The binder covered a surface near the start of the target chain, where strands carrying alanine, leucine and aromatic side chains met a short helix, acidic residues and a loop rich in lysine and tyrosine. The target was an SMP-30/Gluconolactonase/LRE-like region domain-containing protein from Alphaproteobacteria, and the binder was a 65-residue minibinder. All structures and binding effects here came from computation, not experiment.

Target sequence: MTASFDNKNLYYADTYKKLIYKTSLYKNKPYIKNANIFVDNSNVSGFPDGSTVDSNNTLWNAEWNGGQVAQYDKNGKIISKIKTPMKKPTCVAFGGPNMNKLFITSAKDINSNEDDTSGKTICIQMNVKGQLSNRYILNL

Starting binder: SYYLAARLRAGRFSIELFFDEDPGSQEAVVAVYDDEDPEAEPSLFPLSDRRDAYRLARFLAEVLS

Folding the sequences together gives this model.
């Protein structure tokens, strides 16, 4: 999933340009004049794929072919990174009974000769919770 | 020029997905129309990859429903 929404801001990626856009979007006012570049990862080896927003309004983004999930503050500044065993993470979502488990999905690398651990979903216990509005976005 | 690849309805909104007619191009645009305010300009989301645009259109259809 290349987009996320926290009832105020829409985040979506242009994966091959390595850009994450942010814009205000209200369900009753979906008119958006301009989307702003939130993160420019043109100098990073991974490609931005799926995102989710946590309860502290930070963005978690899967870096496809970068083997990690990055966390950004409200201004697009990196806060932390989670290394993943999969090279191609695709989507992130919070879940579990307390919304404090981060699920990270991945894509299979069908163009690689390497031993492929891709396609797995992992679950990480987190110290932060997701938002309930985002719990159903874990689709491929 | 672009062609209409898909149209989705999400409550009062219509979401249209356009692909560049050039078969070698991956350029795409997602357009969101407020059917209750037809004089408003649509919201446009240009993307350089058809998969990103398709996924955004589907996501917006879920969110705006």
């Amino acid at each position: 999933m290349t987009a996320s929404f926290d009832n105020k801001n829409l985040y979506y990626a242009d994966t091959y340009k390595k850009l994450i856009y942010k814009t205000s979007l209200y369900k009753n006012k979906p008119y958006i004049k301009n989307a702003n570049i939130f993160v420019d990862n043109s100098n990073v080896s991974g490609f931005p794929d799926g995102s989710t927003v946590d309860s502290n309004n930070t963005l978690w983004n899967a870096e496809w072919n970068g083997g990690q999930v990055a966390q950004y503050d409200k201004n697009g500044k990196i806060i932390s990174k989670i290394k993943t065993p999969m090279k191609k993470p695709t989507c992130v979502a919070f879940g579990g009974p307390n919304m404090n488990k981060l699920f990270i999905t991945s894509a299979k690398d069908i163009n690689s000769n390497e031993d492929d651990t891709s396609g797995k979903t992992i679950c990480i216990q987190m110290n932060v919770k997701g938002q309930l509005s985002n719990r159903y976005i874990l689709n491929l | 020029s672009y062609y209409l690849a898909a149209r989705l309805r999400a409550g009062r909104f219509s979401i249209e997905l356009f692909f560049d007619e050039d078969p070698g191009s991956q350029e795409a645009v997602v357009a969101v129309y407020d059917d209750e305010d037809p004089e408003a300009e649509p919201s446009l989301f240009p993307l350089s990859d058809r998969r990103d645009a398709y996924r955004l259109a589907r996501f917006l259809a879920e969110v705006l429903s």

The binder initially met the target mainly through its fourth strand, its helix and the loop between them. All changes were to the binder, and each variant was built on, and compared with, the best design so far.

The first variant was V32M/R55E. V32, in the third strand, had no steady target contact, while R55, in the helix, lay against target T2 and formed a salt bridge with target D49. Predicted binding improved, and both changes were kept. M32 reached target Y31, and E55 hydrogen-bonded to target T2, including its backbone. Binder F45 moved from target I32 to Y31, binder L60 gained target L25, and binder F13 lost target P30. Either the new packing or the hydrogen bonds may have helped.

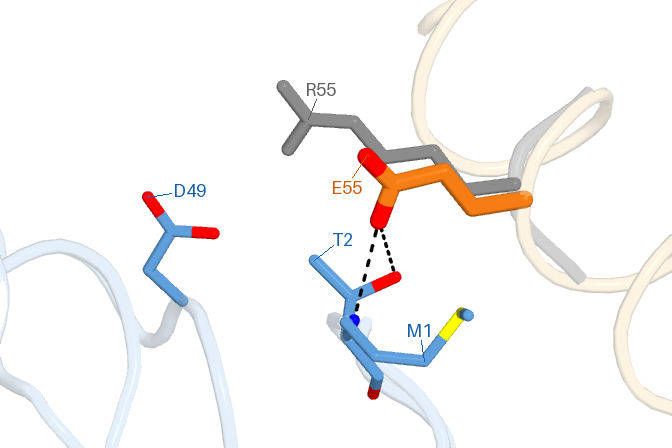
R55E beside target M1, T2 and D49, with the old side chain gray, the new one orange and target residues blue. Throughout, dashed lines are the polar contacts of just the one model drawn; the text follows the consensus of the predictions, so the two can differ.

D52K/E55Q altered the helix, where D52 hydrogen-bonded to target T15 close to the acidic D14, and E55 bonded to target T2. The variant looked like a worse binder in the model and was dropped. It could not be placed reliably on the target. Disturbing those hydrogen bonds may have outweighed any relief of charge repulsion.

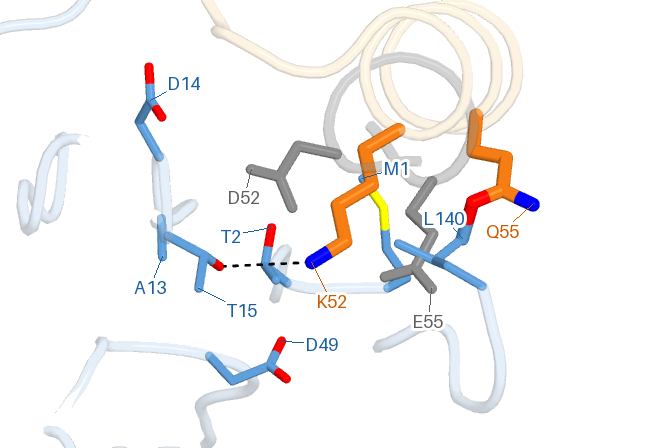
D52K/E55Q with target T2, D14, T15 and D49.

F13M/E55A replaced a second-strand ring that only grazed the target loop from Y26 to Y31, along with the glutamate bonded to target T2. The binder was predicted to hold more loosely, and the pair was not kept. M13 rested on target P30, but A55 hardly reached M1 or T2. Alanine has no side-chain hydrogen bonds to offer, a plausible cost, though the two changes were not separated.

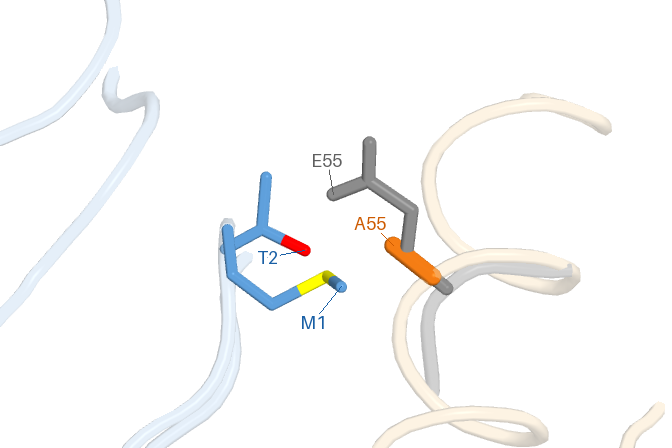
E55A with target M1 and T2.

R12I/S43T changed a loop arginine lying on target P30 and a fourth-strand serine lying on target Y31. Predicted affinity was about unchanged, so the best design so far stayed. I12 had no steady contact and T43 met target I32. Binder F13 and F45 regained target P30 and I32, while packing on target Y31 and L25 was lost. These exchanges may have roughly cancelled.

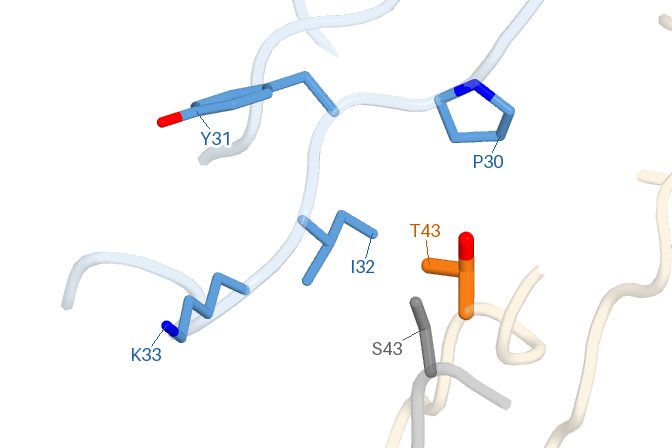
S43T with target P30, Y31, I32 and K33.

V63G removed a helix side chain that sat against target F5. Modelled binding appeared diminished, and valine stayed. The binder shifted, leaving G63 just brushing target Y136 and I137. Binder F45 gained target L10, but packing on Y31 and L25 disappeared. Glycine offers little hydrophobic surface and tends to weaken helices, and either effect could have contributed.

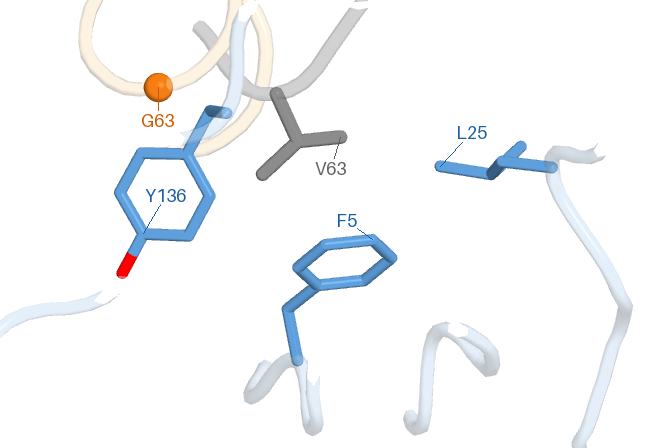
V63G with target F5, L25 and Y136.

R12Q/E41D involved two loop residues: R12 touched target P30, and E41 had no lasting contact. The computed outcome was a loss of binding, and the variant was set aside. Neither new residue held the target steadily. Binder F13 took up target P30, while packing on Y31 and L25 was lost. Similar losses had accompanied the neutral R12I/S43T, so the contacts did not fully explain this result.

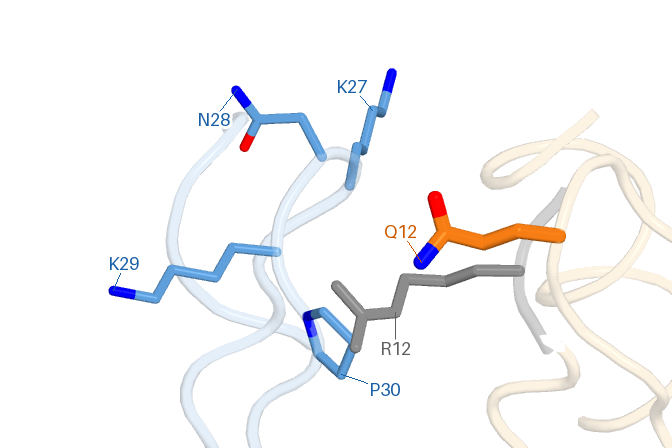
R12Q with target K27, N28, K29 and P30.

L47S put a small polar residue in the fourth strand, where leucine lay against target Y12 and D14. Predicted binding deteriorated sharply, and leucine was retained. No dependable bound arrangement emerged. This single change suggested that the leucine's nonpolar bulk beside the tyrosine ring was an important anchor.

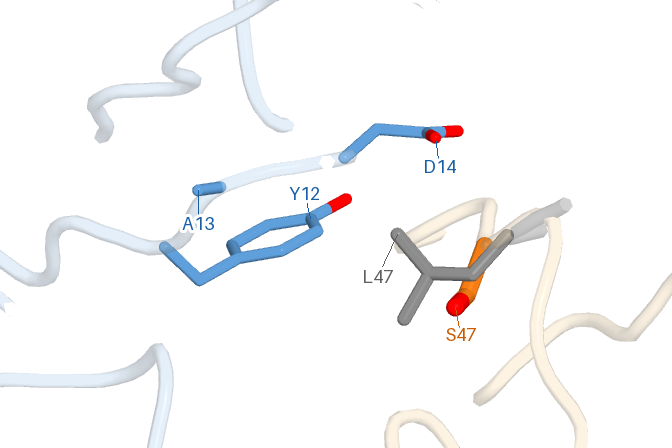
L47S with target Y12, A13 and D14.

F45L/L56D changed a strand residue touching target Y12 and Y31 and a helix residue also touching Y12. The modelled variant looked like a far worse binder and was discarded. Its position on the target was uncertain. Burying an aspartate is usually costly, and the smaller side chain at 45 may also have covered the tyrosines less well.

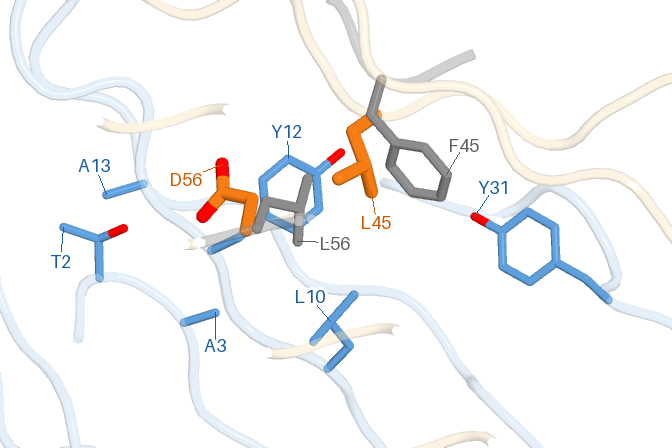
F45L/L56D laid onto the earlier design's pose, with target L10, Y12 and Y31.

F13I/M32R replaced the ring skimming the target loop and the methionine resting on target Y31. The binder was expected to hold much more loosely, and neither change was kept. The model found no convincing placement. A charge at 32 may have suited the tyrosine contact poorly, or isoleucine may have disturbed the binder's own packing.

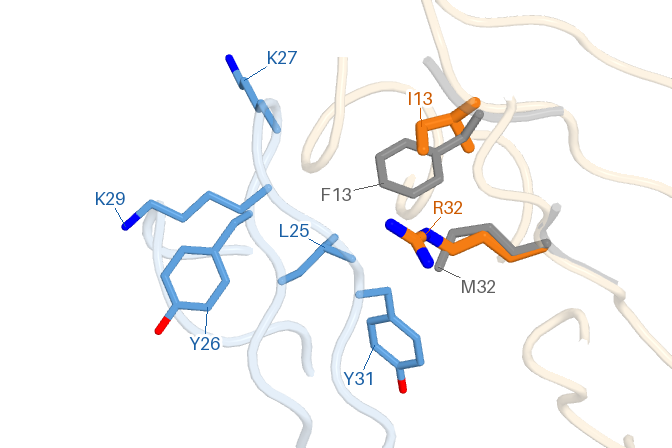
F13I/M32R laid onto the earlier design's pose, with target Y26, K27, K29 and Y31.

L56F enlarged the helix leucine that touched target Y12. Predicted affinity was reduced, so leucine stayed. F56 reached both target L10 and Y12, and binder F13 gained target P30, but binder M32 and F45 lost target Y31. The larger ring probably won local contact at the expense of the neighbouring fit.

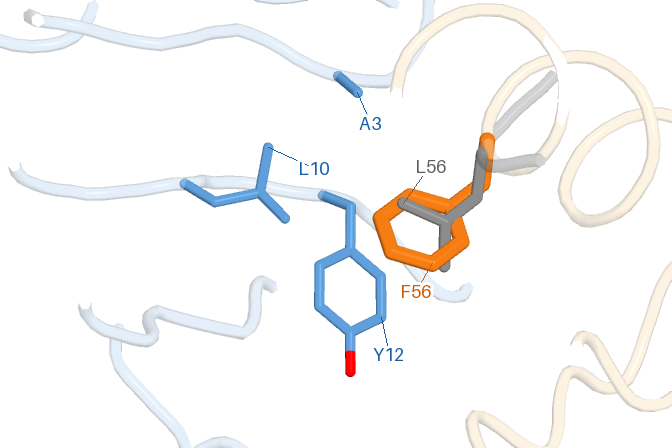
L56F with target A3, L10 and Y12.

F45S/L64I changed the ring against target Y12 and Y31 and a leucine near the helix end that met target L25 and K27. Binding appeared weaker in the prediction, and the pair was dropped. The new contacts could not be assigned with confidence. Loss of aromatic packing was a likely contributor, although isoleucine's branching could also have mattered.

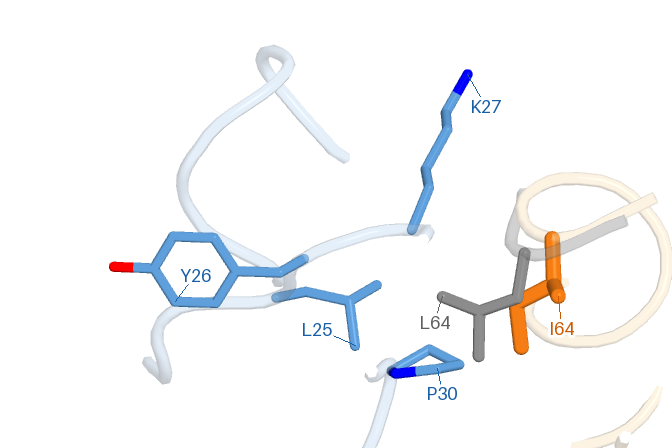
L64I with target L25, Y26, K27 and P30.

S43K/P46K placed two lysines in the fourth strand, where S43 touched target Y31 and P46 only brushed target D14. The result was a large predicted loss of binding, and neither was kept. No reliable complex was obtained. Positive charge near the target's lysine-rich loop, or the loss of proline's backbone constraint, might have been responsible.

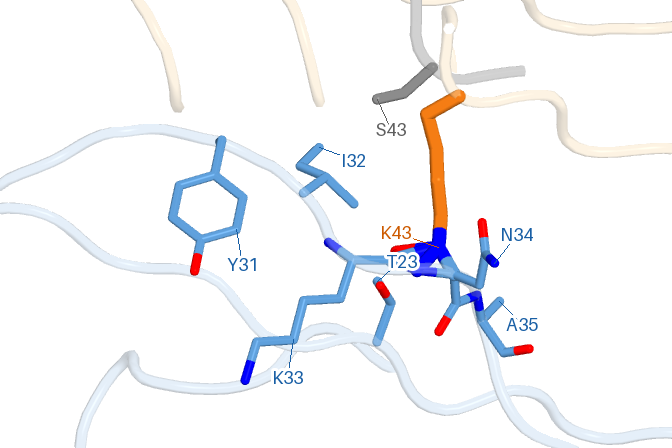
S43K with target Y31, I32, K33 and N34.

E41H/L56I changed a loop residue without a steady partner and the leucine against target Y12. Computed binding fell steeply, and the variant was rejected. Its bound position was unresolved. Isoleucine branches closer to the backbone, so, as with L56F, leucine's particular shape may have mattered, though an effect of H41 could not be excluded.

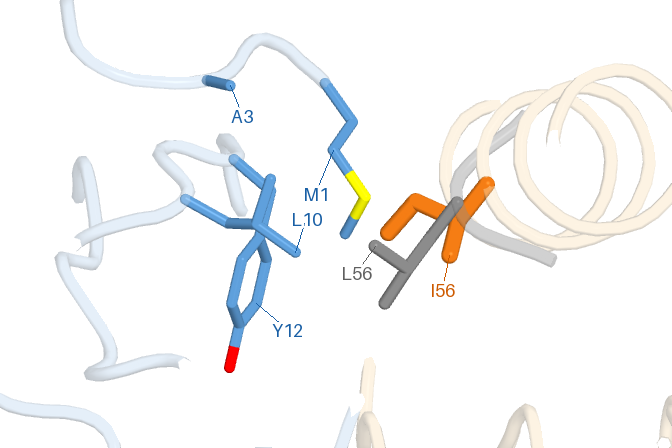
L56I with target A3, L10 and Y12.

F13M/E55L revisited the ring grazing the target loop and the glutamate hydrogen-bonded to target T2. The variant looked like a poorer binder in the model and was not adopted. M13 met target P30, L55 lay on T2 without hydrogen bonds, and binder S43 gained target I32. Binder M32 and F45 lost target Y31. Nonpolar contact seemed an inadequate substitute for the glutamate's bonds, but both E55A and E55L came with F13M, which could have shared the blame.

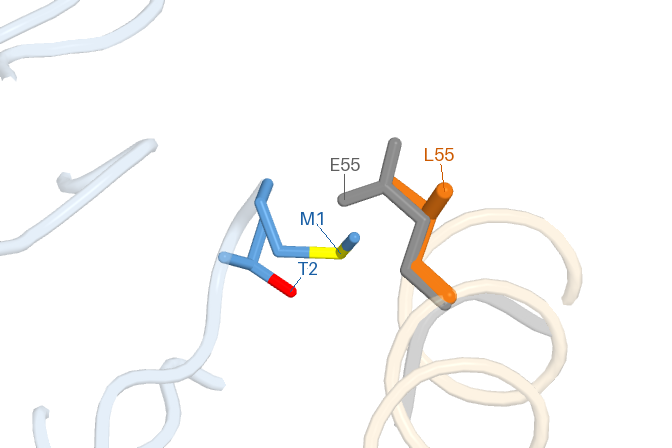
E55L with target M1 and T2.

D49N/D52E altered the binder's own D49, a loop residue against target Y16, and the helix aspartate bonded to target T15. The binder was predicted to hold less tightly, and both changes were dropped. N49 kept its contact, and E52 still bonded to T15, now also packing against it, with its charge still near target D14. However, binder R51 lost its salt bridge to target D49, and binder E55 lost its bond to the target T2 backbone. The longer glutamate may have unsettled these neighbours.

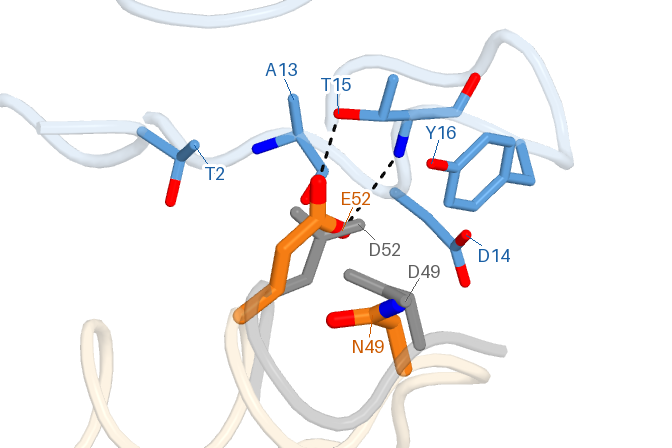
D49N/D52E with target T2, D14, T15 and Y16.

D49S changed only the binder loop aspartate lying against target Y16. Modelled binding appeared enhanced, and the change was carried forward. S49 still touched Y16, so the contacts alone did not explain the gain. Removing a negative charge near an acidic part of the target may have helped. If so, any similar benefit from D49N had been masked by D52E.

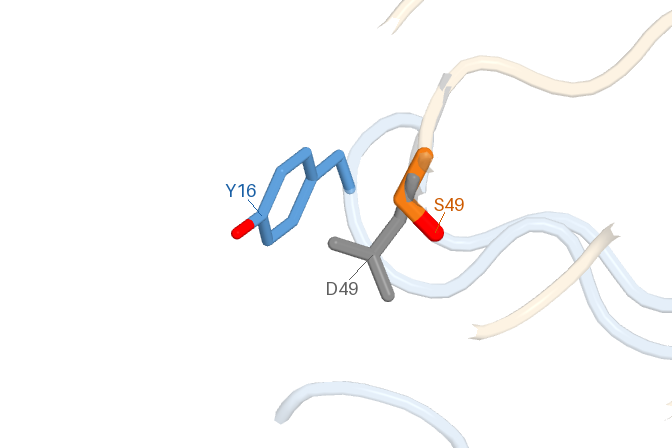
D49S with target Y16.

D52N/F59L changed two helix residues: D52 bonded to target T15 near D14, and F59 spread over target M1, A3, S4, F5 and L10. Predicted affinity improved, and both were kept. N52 preserved the T15 bonds and added one to target T2, while L59 covered A3, S4 and L10. Binder Q26 gained target Y16, and binder E55 gained target M1. The neutral amide plausibly relieved repulsion while keeping aspartate's reach, but its share of the gain was not isolated.

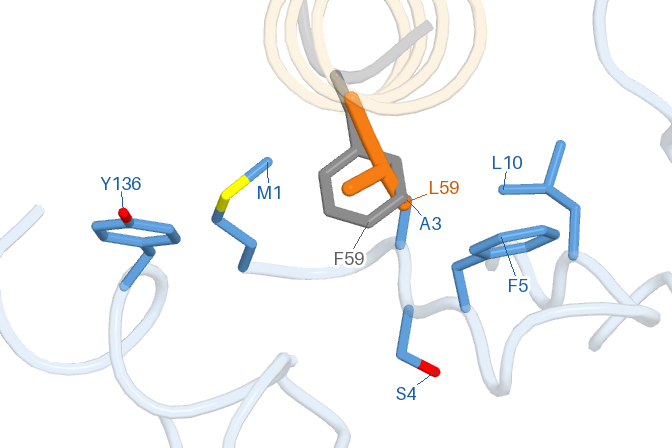
F59L with target M1, A3, S4, F5 and L10.

L59I/L64F replaced the helix leucine on target A3, S4 and L10 and the one then touching target K27. The computed outcome was a large loss of binding, so both leucines stayed. I59 no longer reached target L10, and F64 added target L25 while binder L60 lost it. Branching at 59 or crowding at 64 may have spoiled the fit, although these modest contact changes hardly accounted for so large a drop.

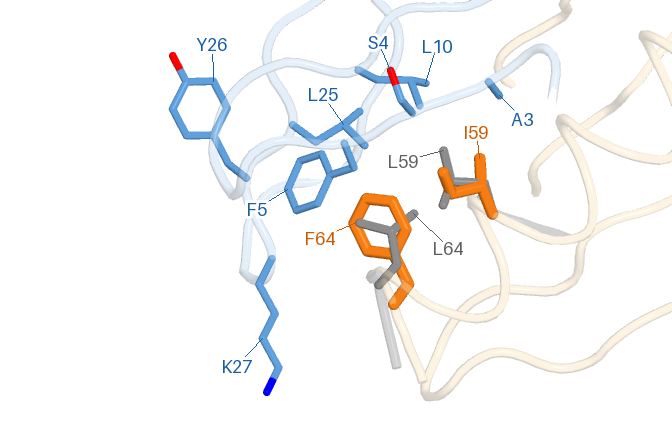
L59I/L64F with target A3, S4, L10, L25 and K27.

N52S/L56S shortened the asparagine bonded to target T2 and T15 and the leucine then lying on target L10 and Y12. Predicted binding worsened greatly, and the pair was discarded. The binder had no well-defined placement. Serine was probably too short to preserve the bonds at 52, too small and polar to fill the space at 56, or both.

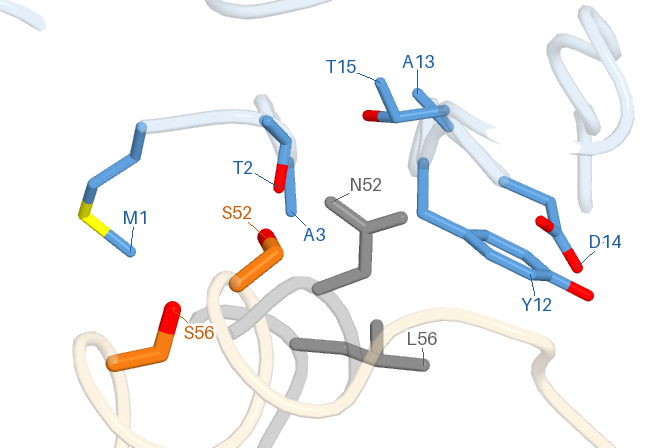
N52S/L56S laid onto the earlier design's pose, with target T2, Y12, D14 and T15.

The best design overall carried V32M/D49S/D52N/R55E/F59L. It was predicted to bind far better than the starting binder, with a confidently modelled interface.

Final binder: SYYLAARLRAGRFSIELFFDEDPGSQEAVVAMYDDEDPEAEPSLFPLSSRRNAYELARLLAEVLS

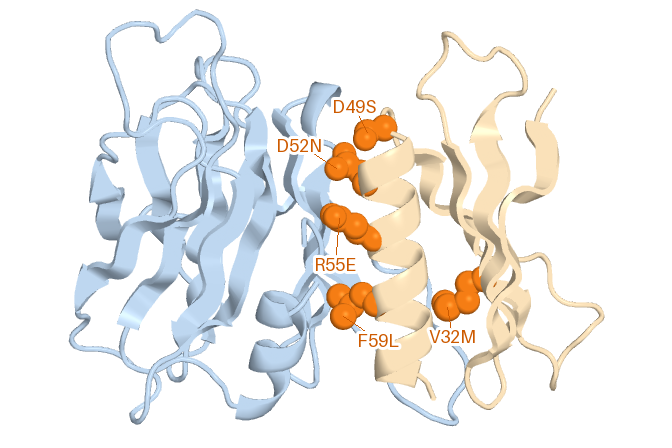
The whole final complex, with the target pale blue, the binder pale orange and side chains that differ from the start as orange spheres.

The predictions favored a closely fitted hydrophobic centre: binder F45, L47 and L56 around target Y12, binder L59 over target A3, S4 and L10, and binder V63 against target F5. Single changes supported leucine at 47 and 56 and valine at 63, while the evidence for 45 and 59 came from pairs. Along the target loop, the preferred design placed binder M32, S43 and F45 on Y31, L60 on L25, L64 on K27, and R12 on K29 and P30.

At the polar edge, the predictions favored compact neutral residues, with binder S48 hydrogen-bonding to target D14, S49 against target Y16, and N52 bonding to target T2 and T15. The charged residues there had specific partners, binder E55 with target T2 and binder R51 with target D49. The changes to avoid, as computed and often only in pairs, were small or charged residues in the hydrophobic centre, a ring at 56, isoleucine in place of the helix's interface leucines, added positive charge at 32, 43, 46 or 52, and side chains at 55 unable to hydrogen-bond.